# Designing a minibinder against a MarR family regulator

This site on a MarR family transcriptional regulator from Bacillota posed a mixed chemical problem. Nonpolar helical surface lay near charged side chains and loop backbone, so a binder had to cover the former while finding partners for any polar groups it buried. All structures and binding effects here were computed, and none was measured.

Target sequence: MDINKEIKETEQLFLELFPLYYHKFGAIFREDDGLPMRCTKNQKRAILLIAKGNDVTSSELGRCLDMRKGSLTSLLDSLEEMGLVRRRPDDHDRRRTLLYLTADGKDYFAKMMKRHENMFTEIISTLSPEDIKRIRHGLRDVVDGLKKI

Starting binder, 92 residues: SEEEREFQRLINRLKKAVSRVKNEKLKQFAHNTVDLFEWEFGEDPSQVDLEILRSYAERMEKASGEDDEEGVNEVLRGMVIYAASHIFGNQL

Predicted starting complex, target first:
Amino acid sequence: MDINKEIKETEQLFLELFPLYYHKFGAIFREDDGLPMRCTKNQKRAILLIAKGNDVTSSELGRCLDMRKGSLTSLLDSLEEMGLVRRRPDDHDRRRTLLYLTADGKDYFAKMMKRHENMFTEIISTLSPEDIKRIRHGLRDVVDGLKKI
Amino acid sequence: SEEEREFQRLINRLKKAVSRVKNEKLKQFAHNTVDLFEWEFGEDPSQVDLEILRSYAERMEKASGEDDEEGVNEVLRGMVIYAASHIFGNQL
Repeated sequence: MDINKEIKETEQLFLELFPLYYHKFGAIFREDDGLPMRCTKNQKRAILLIAKGNDVTSSELGRCLDMRKGSLTSLLDSLEEMGLVRRRPDDHDRRRTLLYLTADGKDYFAKMMKRHENMFTEIISTLSPEDIKRIRHGLRDVVDGLKKI
Repeated sequence: SEEEREFQRLINRLKKAVSRVKNEKLKQFAHNTVDLFEWEFGEDPSQVDLEILRSYAERMEKASGEDDEEGVNEVLRGMVIYAASHIFGNQL
């Protein structure tokens, strides 16, 4: 077995998978059907990051979204105007701003997660049960393998 | 803005160049990669270095025009690595 050939082929598969995934499943993130309001890609990513994060600051969000301070401020202003996000000074460092989802923001996030589930089901169901099972087994092997790193 | 217009021109150049790829599997990889760039950077083109994107477009035009499958794949690998480093380079 040529381990260097195996490594190169593994990298190539990851590089092919990434854009293929976005091609097949990108509609989940691009479309707004079934959501209470229209949000841009960055607004949706912000909502997800704030929902999943622990004590997320505005500077951390900007870094994760690769946004300059001005663009980030406009994004957060918009999310606050839509009633989805709230900003608050950090009690331990008043120069930092903490971010929270409002009740409406949490509702939007929950609906976004449910919509993801429904759309994933719709997309994957175009395949035969045998193909779905094959994909599941392959993904299990990838996940278990990467956990060893 | 001028950045937005240049970004779209470069994306259109890439779309045209990859449409000339004859190998169907490679062509699909190429289209998926250009779509990834358009989706990820189209909302805010300042997030991508336009000189680098221009280099990808020029290299793809050359490789696809010469039916150079290895050259096409090398451009695509570079593009995917660039996009992935943007998406996953900063995490909470």

The starting binder laid helices 2 and 4 against the target, with the loop following each adding polar contacts. It served as the first working design, and each mutant was made from, and compared with, the working design of the moment.

## Mutant 1

For the Glu40Ala, Glu43Asp, Arg77Leu and Asn90Asp mutant, predicted affinity fell. Binder positions 40 (helix 2) and 77 (helix 4) lost their salt bridges to target Arg45 and Glu11, a plausible cause. In the loops, binder Asp43 kept its hydrogen bonds to target backbone but approached the like-charged target Glu31, while binder Asp90 stayed on target Arg63.

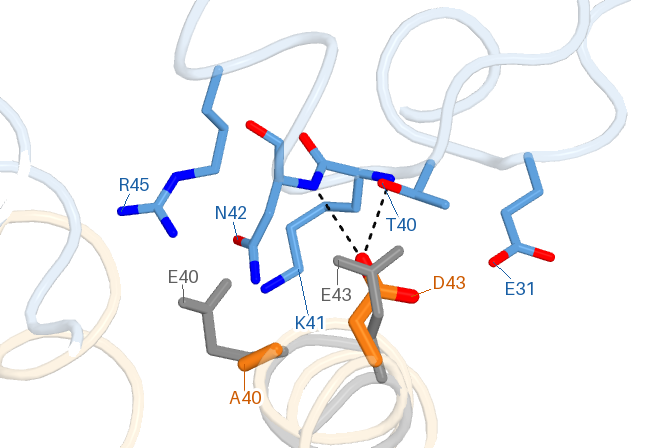
Glu43Asp and Glu40Ala near target Glu31, Lys41 and Arg45, with old side chains gray, new ones orange and target residues blue. Here and below, any dashes link polar atoms that lie close in one sampled model; only those that persist from model to model count as bonds in the text.

## Mutant 2

As for Phe29Arg, Glu43Asn, His86Asn and Phe88Met, the binder ended up with far weaker predicted binding. No reliable complex emerged. The binder's original phenylalanines had covered target Leu15, Pro19 and Phe18, while its Glu43 and His86 supplied hydrogen bonds, so nonpolar and polar contacts were put at risk together.

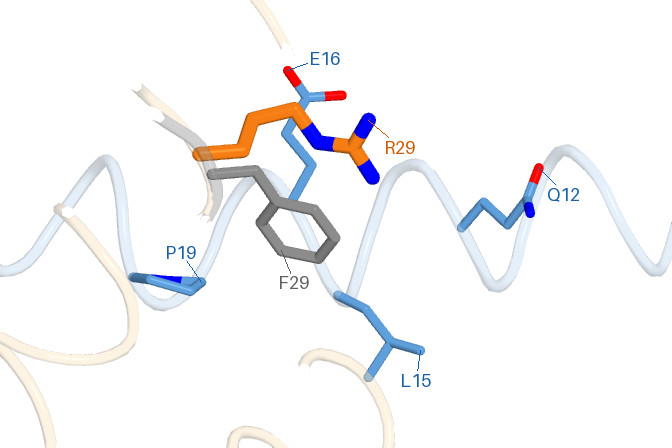
Phe29Arg beside target Leu15, Glu16 and Pro19.

## Mutant 3

With the binder carrying Glu40Phe, Ile81Ala and Ile87Val, its affinity was predicted to fall. Binder Phe40 rested against target Arg45 but could not pair with its charge. On helix 4, binder Ala81 scarcely reached target Leu15, whereas Val87 still met target Phe18. The lost salt bridge and thinner packing may both have mattered.

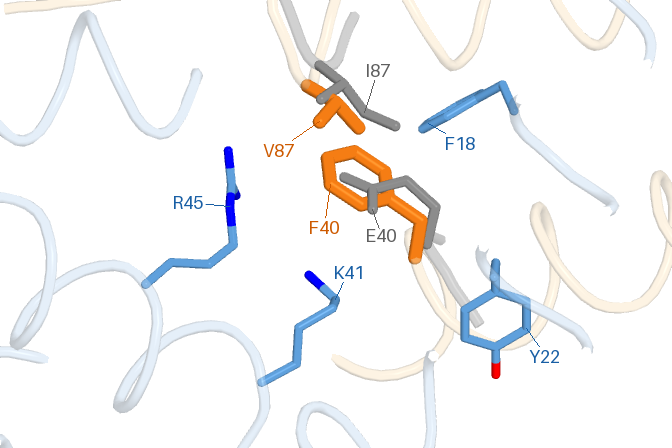
Glu40Phe and Ile87Val with target Phe18, Tyr22, Lys41 and Arg45.

## Mutant 4

For the Trp39Tyr, Arg59Ala, Ala84Leu and Asn90Gln mutant, predicted affinity rose, and it became the working design. Binder Tyr39, on helix 2, kept tryptophan's contacts with target Tyr22, Arg30 and Lys41, though not target Phe29. Binder Leu84, on helix 4, offered target Phe18 more nonpolar surface than alanine had.

The longer binder Gln90 left target Arg63 to hydrogen-bond with target Arg45 and lie against Cys64 and Leu65. Binder position 59, on helix 3, stayed off the interface. No substitution could be credited alone.

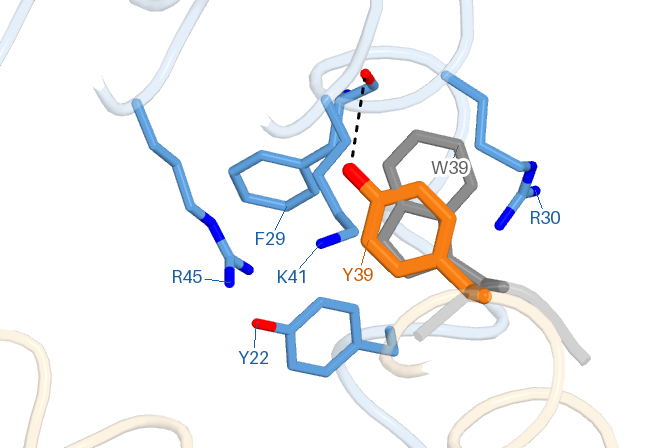
Trp39Tyr among target Tyr22, Phe29, Arg30 and Lys41.

## Mutant 5

As for Thr33Asp, Arg77Met and Val80Thr, the binder ended up binding far worse in the prediction, and its placement was uncertain. Methionine could not reproduce binder Arg77's salt bridge to target Glu11. The other substitutions added polarity where the binder faced target Leu15 and Pro19, probably a poor match for those nonpolar residues.

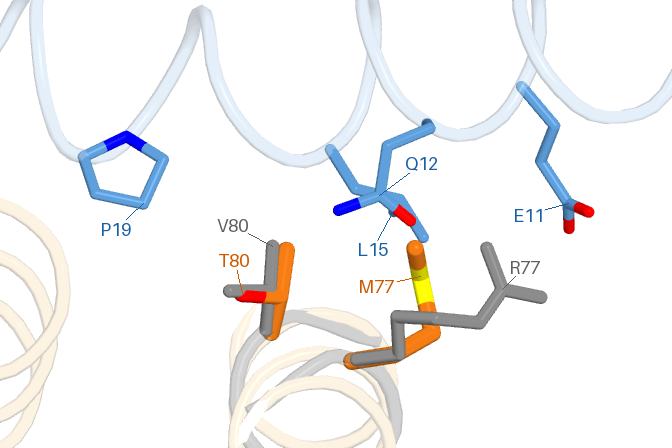
Arg77Met and Val80Thr laid onto the earlier design's pose, near target Glu11, Gln12, Leu15 and Pro19.

## Mutant 6

Once the binder carried Glu40Asp, Gln47Arg, Arg77Gln and Leu84Lys, its predicted affinity dropped steeply, with no dependable binding geometry. The substitutions shortened the acid facing target Arg45, replaced a loop amide bonded to the backbone of target Leu65 and Asp66, neutralized target Glu11's partner and put a charge where leucine had met target Phe18. Any could have contributed.

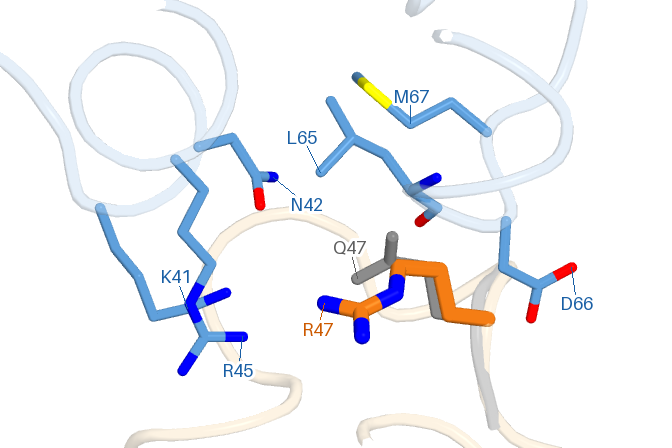
Gln47Arg laid onto the earlier design's pose, near target Leu65, Asp66 and Met67.

## Mutant 7

For the Phe29Tyr, Glu43Val and Phe88Leu mutant, predicted affinity fell sharply. Binder Tyr29 preserved helix 2's contacts with target Leu15 and Glu16, so the damage seemed to lie elsewhere. Binder Val43 could not hydrogen-bond through its side chain to target Lys41 and Asn42, and binder Leu88 lost hold of target Phe18. Binder Glu40's salt bridge also disappeared.

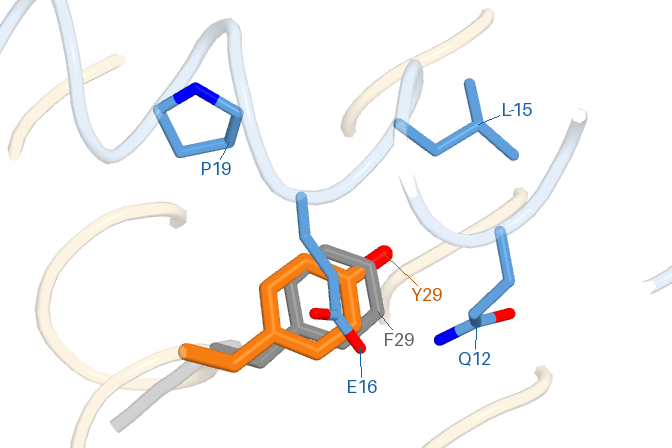
Phe29Tyr beside target Leu15, Glu16 and Pro19.

## Mutant 8

As for Glu40Phe, Leu84Phe and Gly89Leu, the binder ended up with much weaker modeled binding. Binder Phe40 kept its main-chain hydrogen bond to target Lys41 but forfeited the salt bridge to Arg45, the clearest loss. On helix 4, the larger binder Phe84 and Leu89 found no new partners, still meeting target Phe18 and grazing Cys64, respectively.

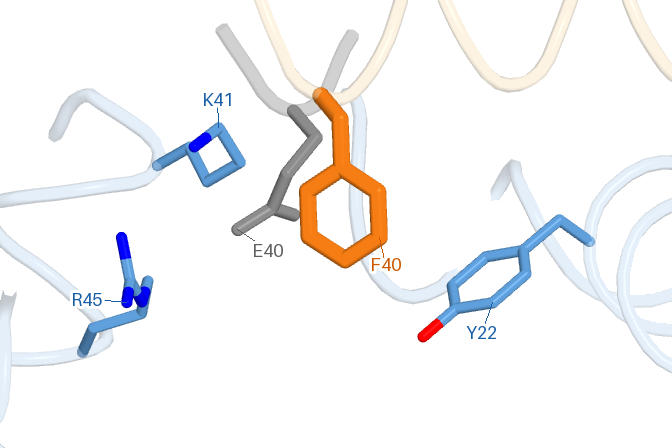
Glu40Phe with target Tyr22, Lys41 and Arg45.

## Mutant 9

With the binder carrying Leu36Met, Glu43Leu, Asn73Gln and Gln90Glu, its affinity was predicted to fall steeply. Binder Met36, on helix 2, touched target Pro19 as well as Tyr22, and binder Gln73, on helix 4, retained the hydrogen bond to target Gln12.

The loops looked likelier to be responsible. Binder Leu43 disengaged, binder Gln47 lost its bonds to target backbone, and binder Glu90 traded target Arg45, Cys64 and Leu65 for a salt bridge with Arg63.

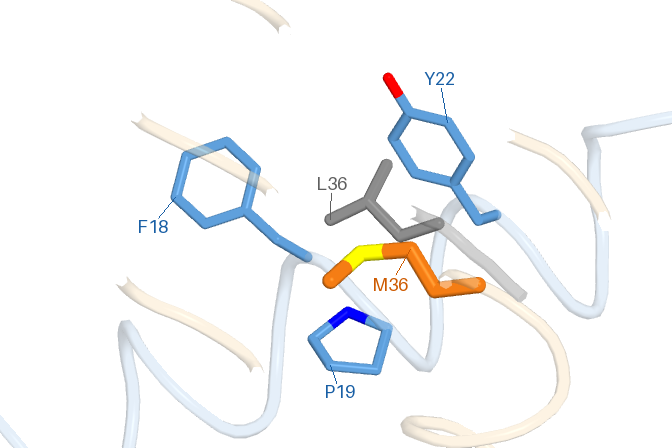
Leu36Met near target Phe18, Pro19 and Tyr22.

## Mutant 10

For the Glu43Ser, Arg77Val, Leu84Phe and Gln90Asn mutant, predicted affinity was far lower. Binder Ser43 only brushed target Lys41, binder Val77 kept target Leu15 but lost Glu11 and Gln12, and binder Asn90 shifted from target Arg45 to Arg63. Binder Phe84 stayed on target Phe18. The shorter side chains apparently could not sustain the polar network.

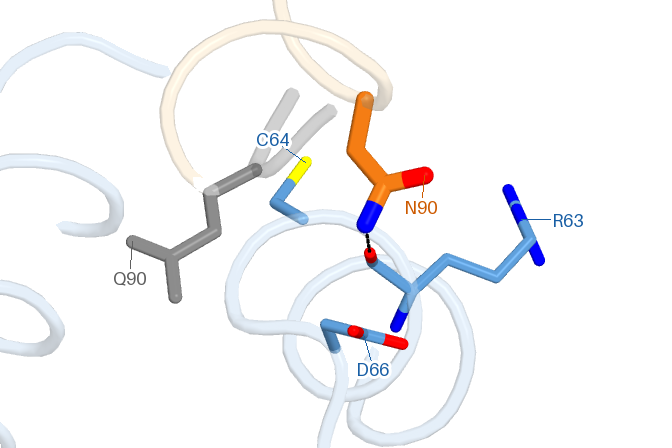
Gln90Asn near target Arg63, Cys64 and Asp66, with the old binder laid onto the new pose.

## Mutant 11

As for Glu40Gln, Glu43Asn and Val80Trp, the binder ended up with far poorer predicted binding and could not be placed convincingly. The amides removed the negative charges that had faced the target's basic Lys41–Arg45 stretch. Tryptophan may also have been too bulky for the space binder Val80 occupied against target Leu15 and Pro19.

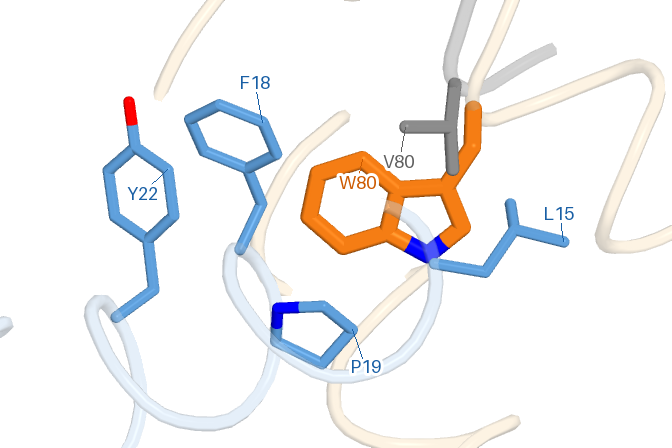
Val80Trp with target Leu15, Phe18, Pro19 and Tyr22.

## Mutant 12

Once the binder carried Gln28Val, Glu43Gln, Ser46His and Leu92Arg, its predicted affinity fell sharply. Binder Gln43, though glutamate's size, lost the hydrogen bonds to target backbone, suggesting that the carboxylate mattered. Binder His46 left target Arg68, and the C-terminal Arg92 gave up leucine's nonpolar contacts with target Leu49 and Val56. Binder position 28 lost only a glancing contact with target His23.

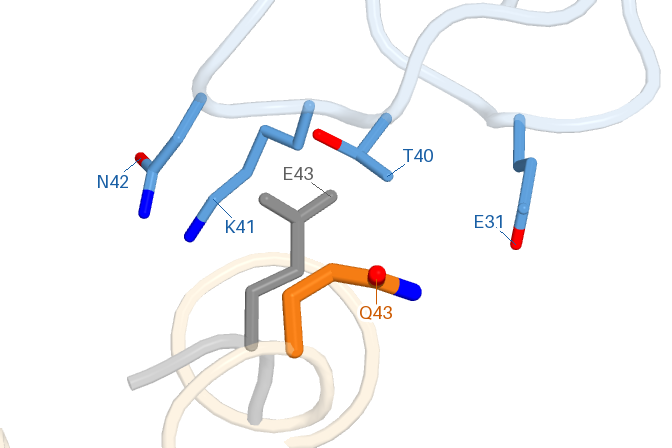
Glu43Gln near target Glu31, Thr40, Lys41 and Asn42.

## Mutant 13

For the Tyr39Gln, Val80Lys and Leu92Asn mutant, predicted affinity dropped heavily, and the modeled complex was unreliable. Polar side chains replaced the binder's ring against target Tyr22, its valine against target Leu15 and Pro19, and its leucine against target Leu49 and Val56. Lost nonpolar packing was a reasonable explanation.

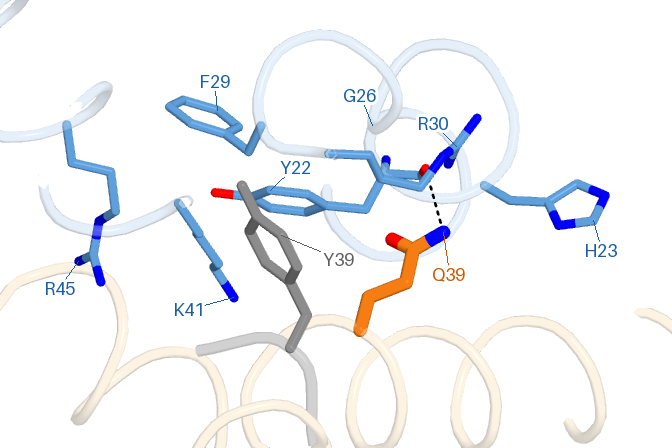
Tyr39Gln among target Tyr22, Phe29, Arg30 and Lys41.

## Mutant 14

As for Arg9Ser, Ile52Thr and Ser85Arg, the binder ended up with better predicted binding, and all were carried into the working design. These positions, on helices 1, 3 and 4, made no lasting target contact before or after. Binder Glu43 gained hydrogen bonds to target Thr40 and Asn42, but binder Gln47 and Arg77 lost those to target Asp66 and Gln12. The contacts did not clearly explain the gain.

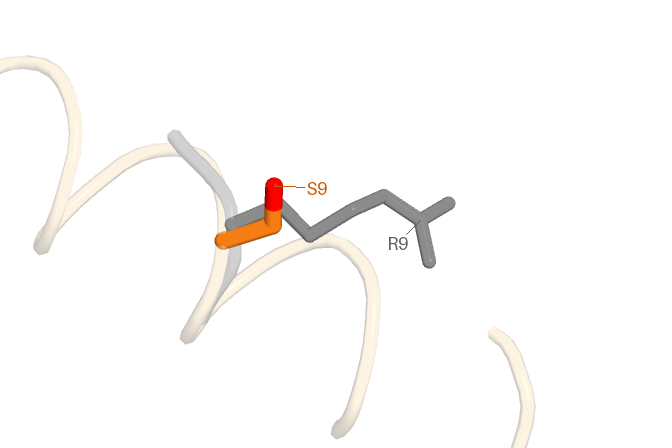
Arg9Ser, with no target residue close enough to draw.

## Mutant 15

With the binder carrying Leu36Phe, Tyr39Phe, Val80Ile and Gln90Asn, its affinity was predicted to fall. Binder Phe36 added target Phe18 to its contacts, Phe39 lost target Arg30, and Ile80 kept valine's partners. Binder Asn90 lacked glutamine's hydrogen bond to target Arg45. Binder Phe29 and Ile81 also slipped off target Leu15, perhaps because the bulkier residues shifted the helices.

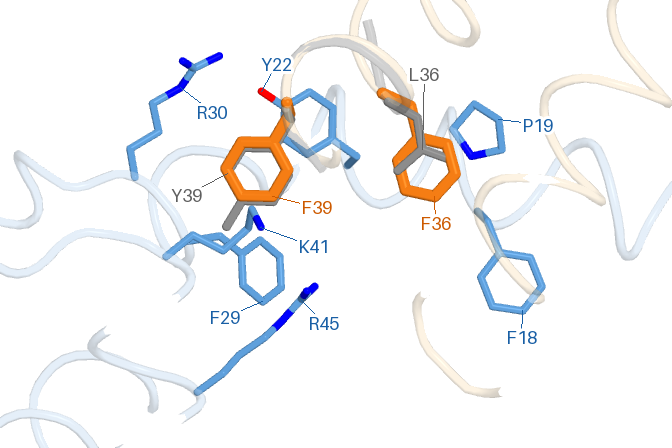
Tyr39Phe and Leu36Phe near target Phe18, Pro19, Tyr22 and Arg30.

## Mutant 16

For the His31Lys, Gly78Ala and Ala83Thr mutant, predicted affinity rose, making it the working design. None of these positions engaged the target steadily. Binder Gln47 regained its bond to the backbone of target Asp66, while binder Asp44 and His86 lost hydrogen bonds, so the contacts gave no clear reason. Replacing glycine with alanine may have steadied helix 4, but this was not tested alone.

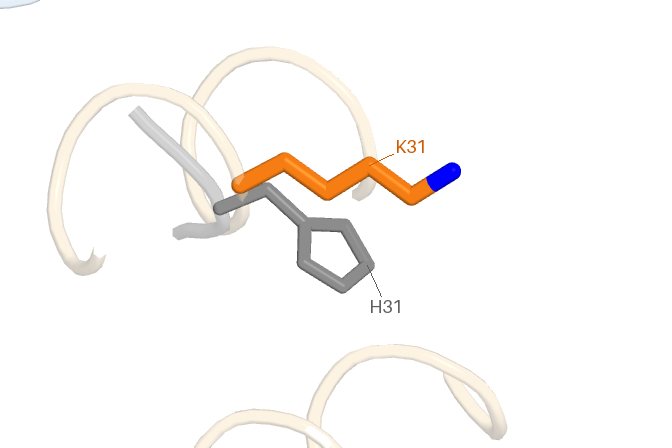
His31Lys, with no target residue near enough to show.

## Mutant 17

As for Asp35Pro, Asp44Arg and Gln91Lys, the binder ended up with far weaker predicted binding. These positions touched the target only lightly before and after. Proline may have distorted helix 2, and arginine reversed the charge beside binder Glu43, which lost its bond to the backbone of target Asn42. Binder Glu3's salt bridge to target Arg68 also broke.

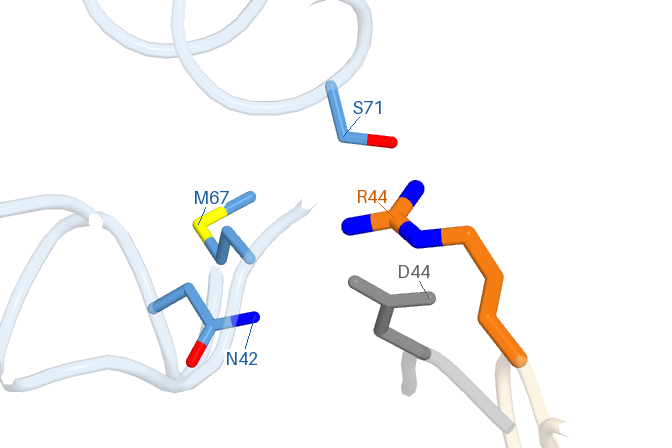
Asp44Arg near target Asn42, Met67 and Ser71.

## Mutant 18

Once the binder carried Phe29Asn, Tyr39Ala and Gln90Glu, its predicted affinity fell steeply. Binder Asn29 lost target Leu15, and binder Ala39 kept only target Tyr22, leaving Phe29, Arg30 and Lys41. Binder Glu90 lost the bond to target Arg45, and binder Glu43's contacts thinned. Removing both rings from helix 2 probably cost substantial packing.

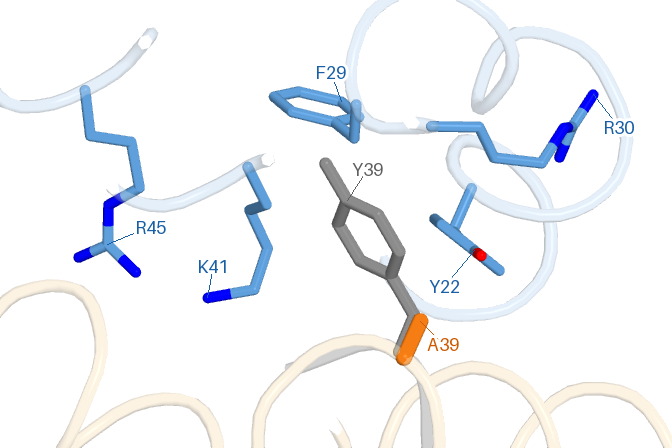
Tyr39Ala among target Tyr22, Phe29, Arg30 and Lys41.

## The final design

The best design was mutant 16, which also held the substitutions of mutants 4 and 14. It was predicted to bind far better than the starting binder, with a confidently modeled interface.

Final sequence: SEEEREFQSLINRLKKAVSRVKNEKLKQFAKNTVDLFEYEFGEDPSQVDLETLRSYAEAMEKASGEDDEEGVNEVLRAMVIYTLRHIFGQQL

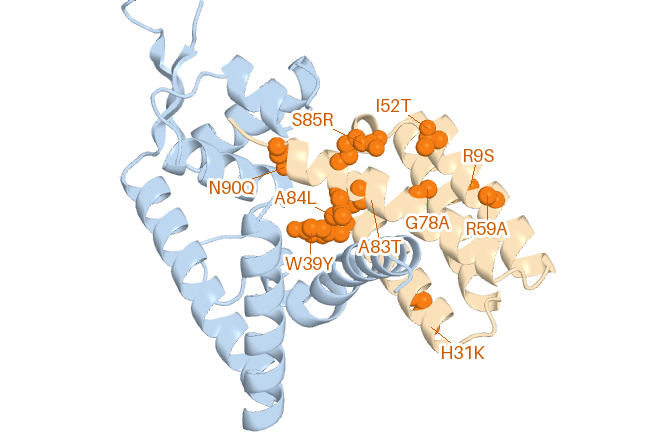
The final complex, with the target pale blue, the binder pale orange and side chains that differ from the start as orange spheres.

## What the target wanted from a binder

Substitutions always came in groups, so preferences at single positions remained inferences. The predictions favored nonpolar cover for the target's helical face: binder Phe29, Val80 and Ile81 on target Leu15, Leu36 on Pro19 and Tyr22, and Leu84 and Phe88 on Phe18. They also favored binder Tyr39 among target Tyr22, Phe29, Arg30 and Lys41, and binder Leu92 on target Leu49 and Val56.

Among polar contacts, they favored binder Glu40 against target Arg45, Glu43 against target Thr40, Lys41 and Asn42, and Arg77 against target Glu11 and Gln12. Every mutant replacing one of these fared worse in the models. Glutamine suited binder position 47, against the backbone of target Leu65 and Asp66, and position 90, where it reached target Arg45.

The predictions argued against shortening or neutralizing those charged residues, putting polar groups or extra bulk on the nonpolar face, and placing proline in helix 2. Changes away from the interface could improve predicted binding, in designs that kept its main side chains intact.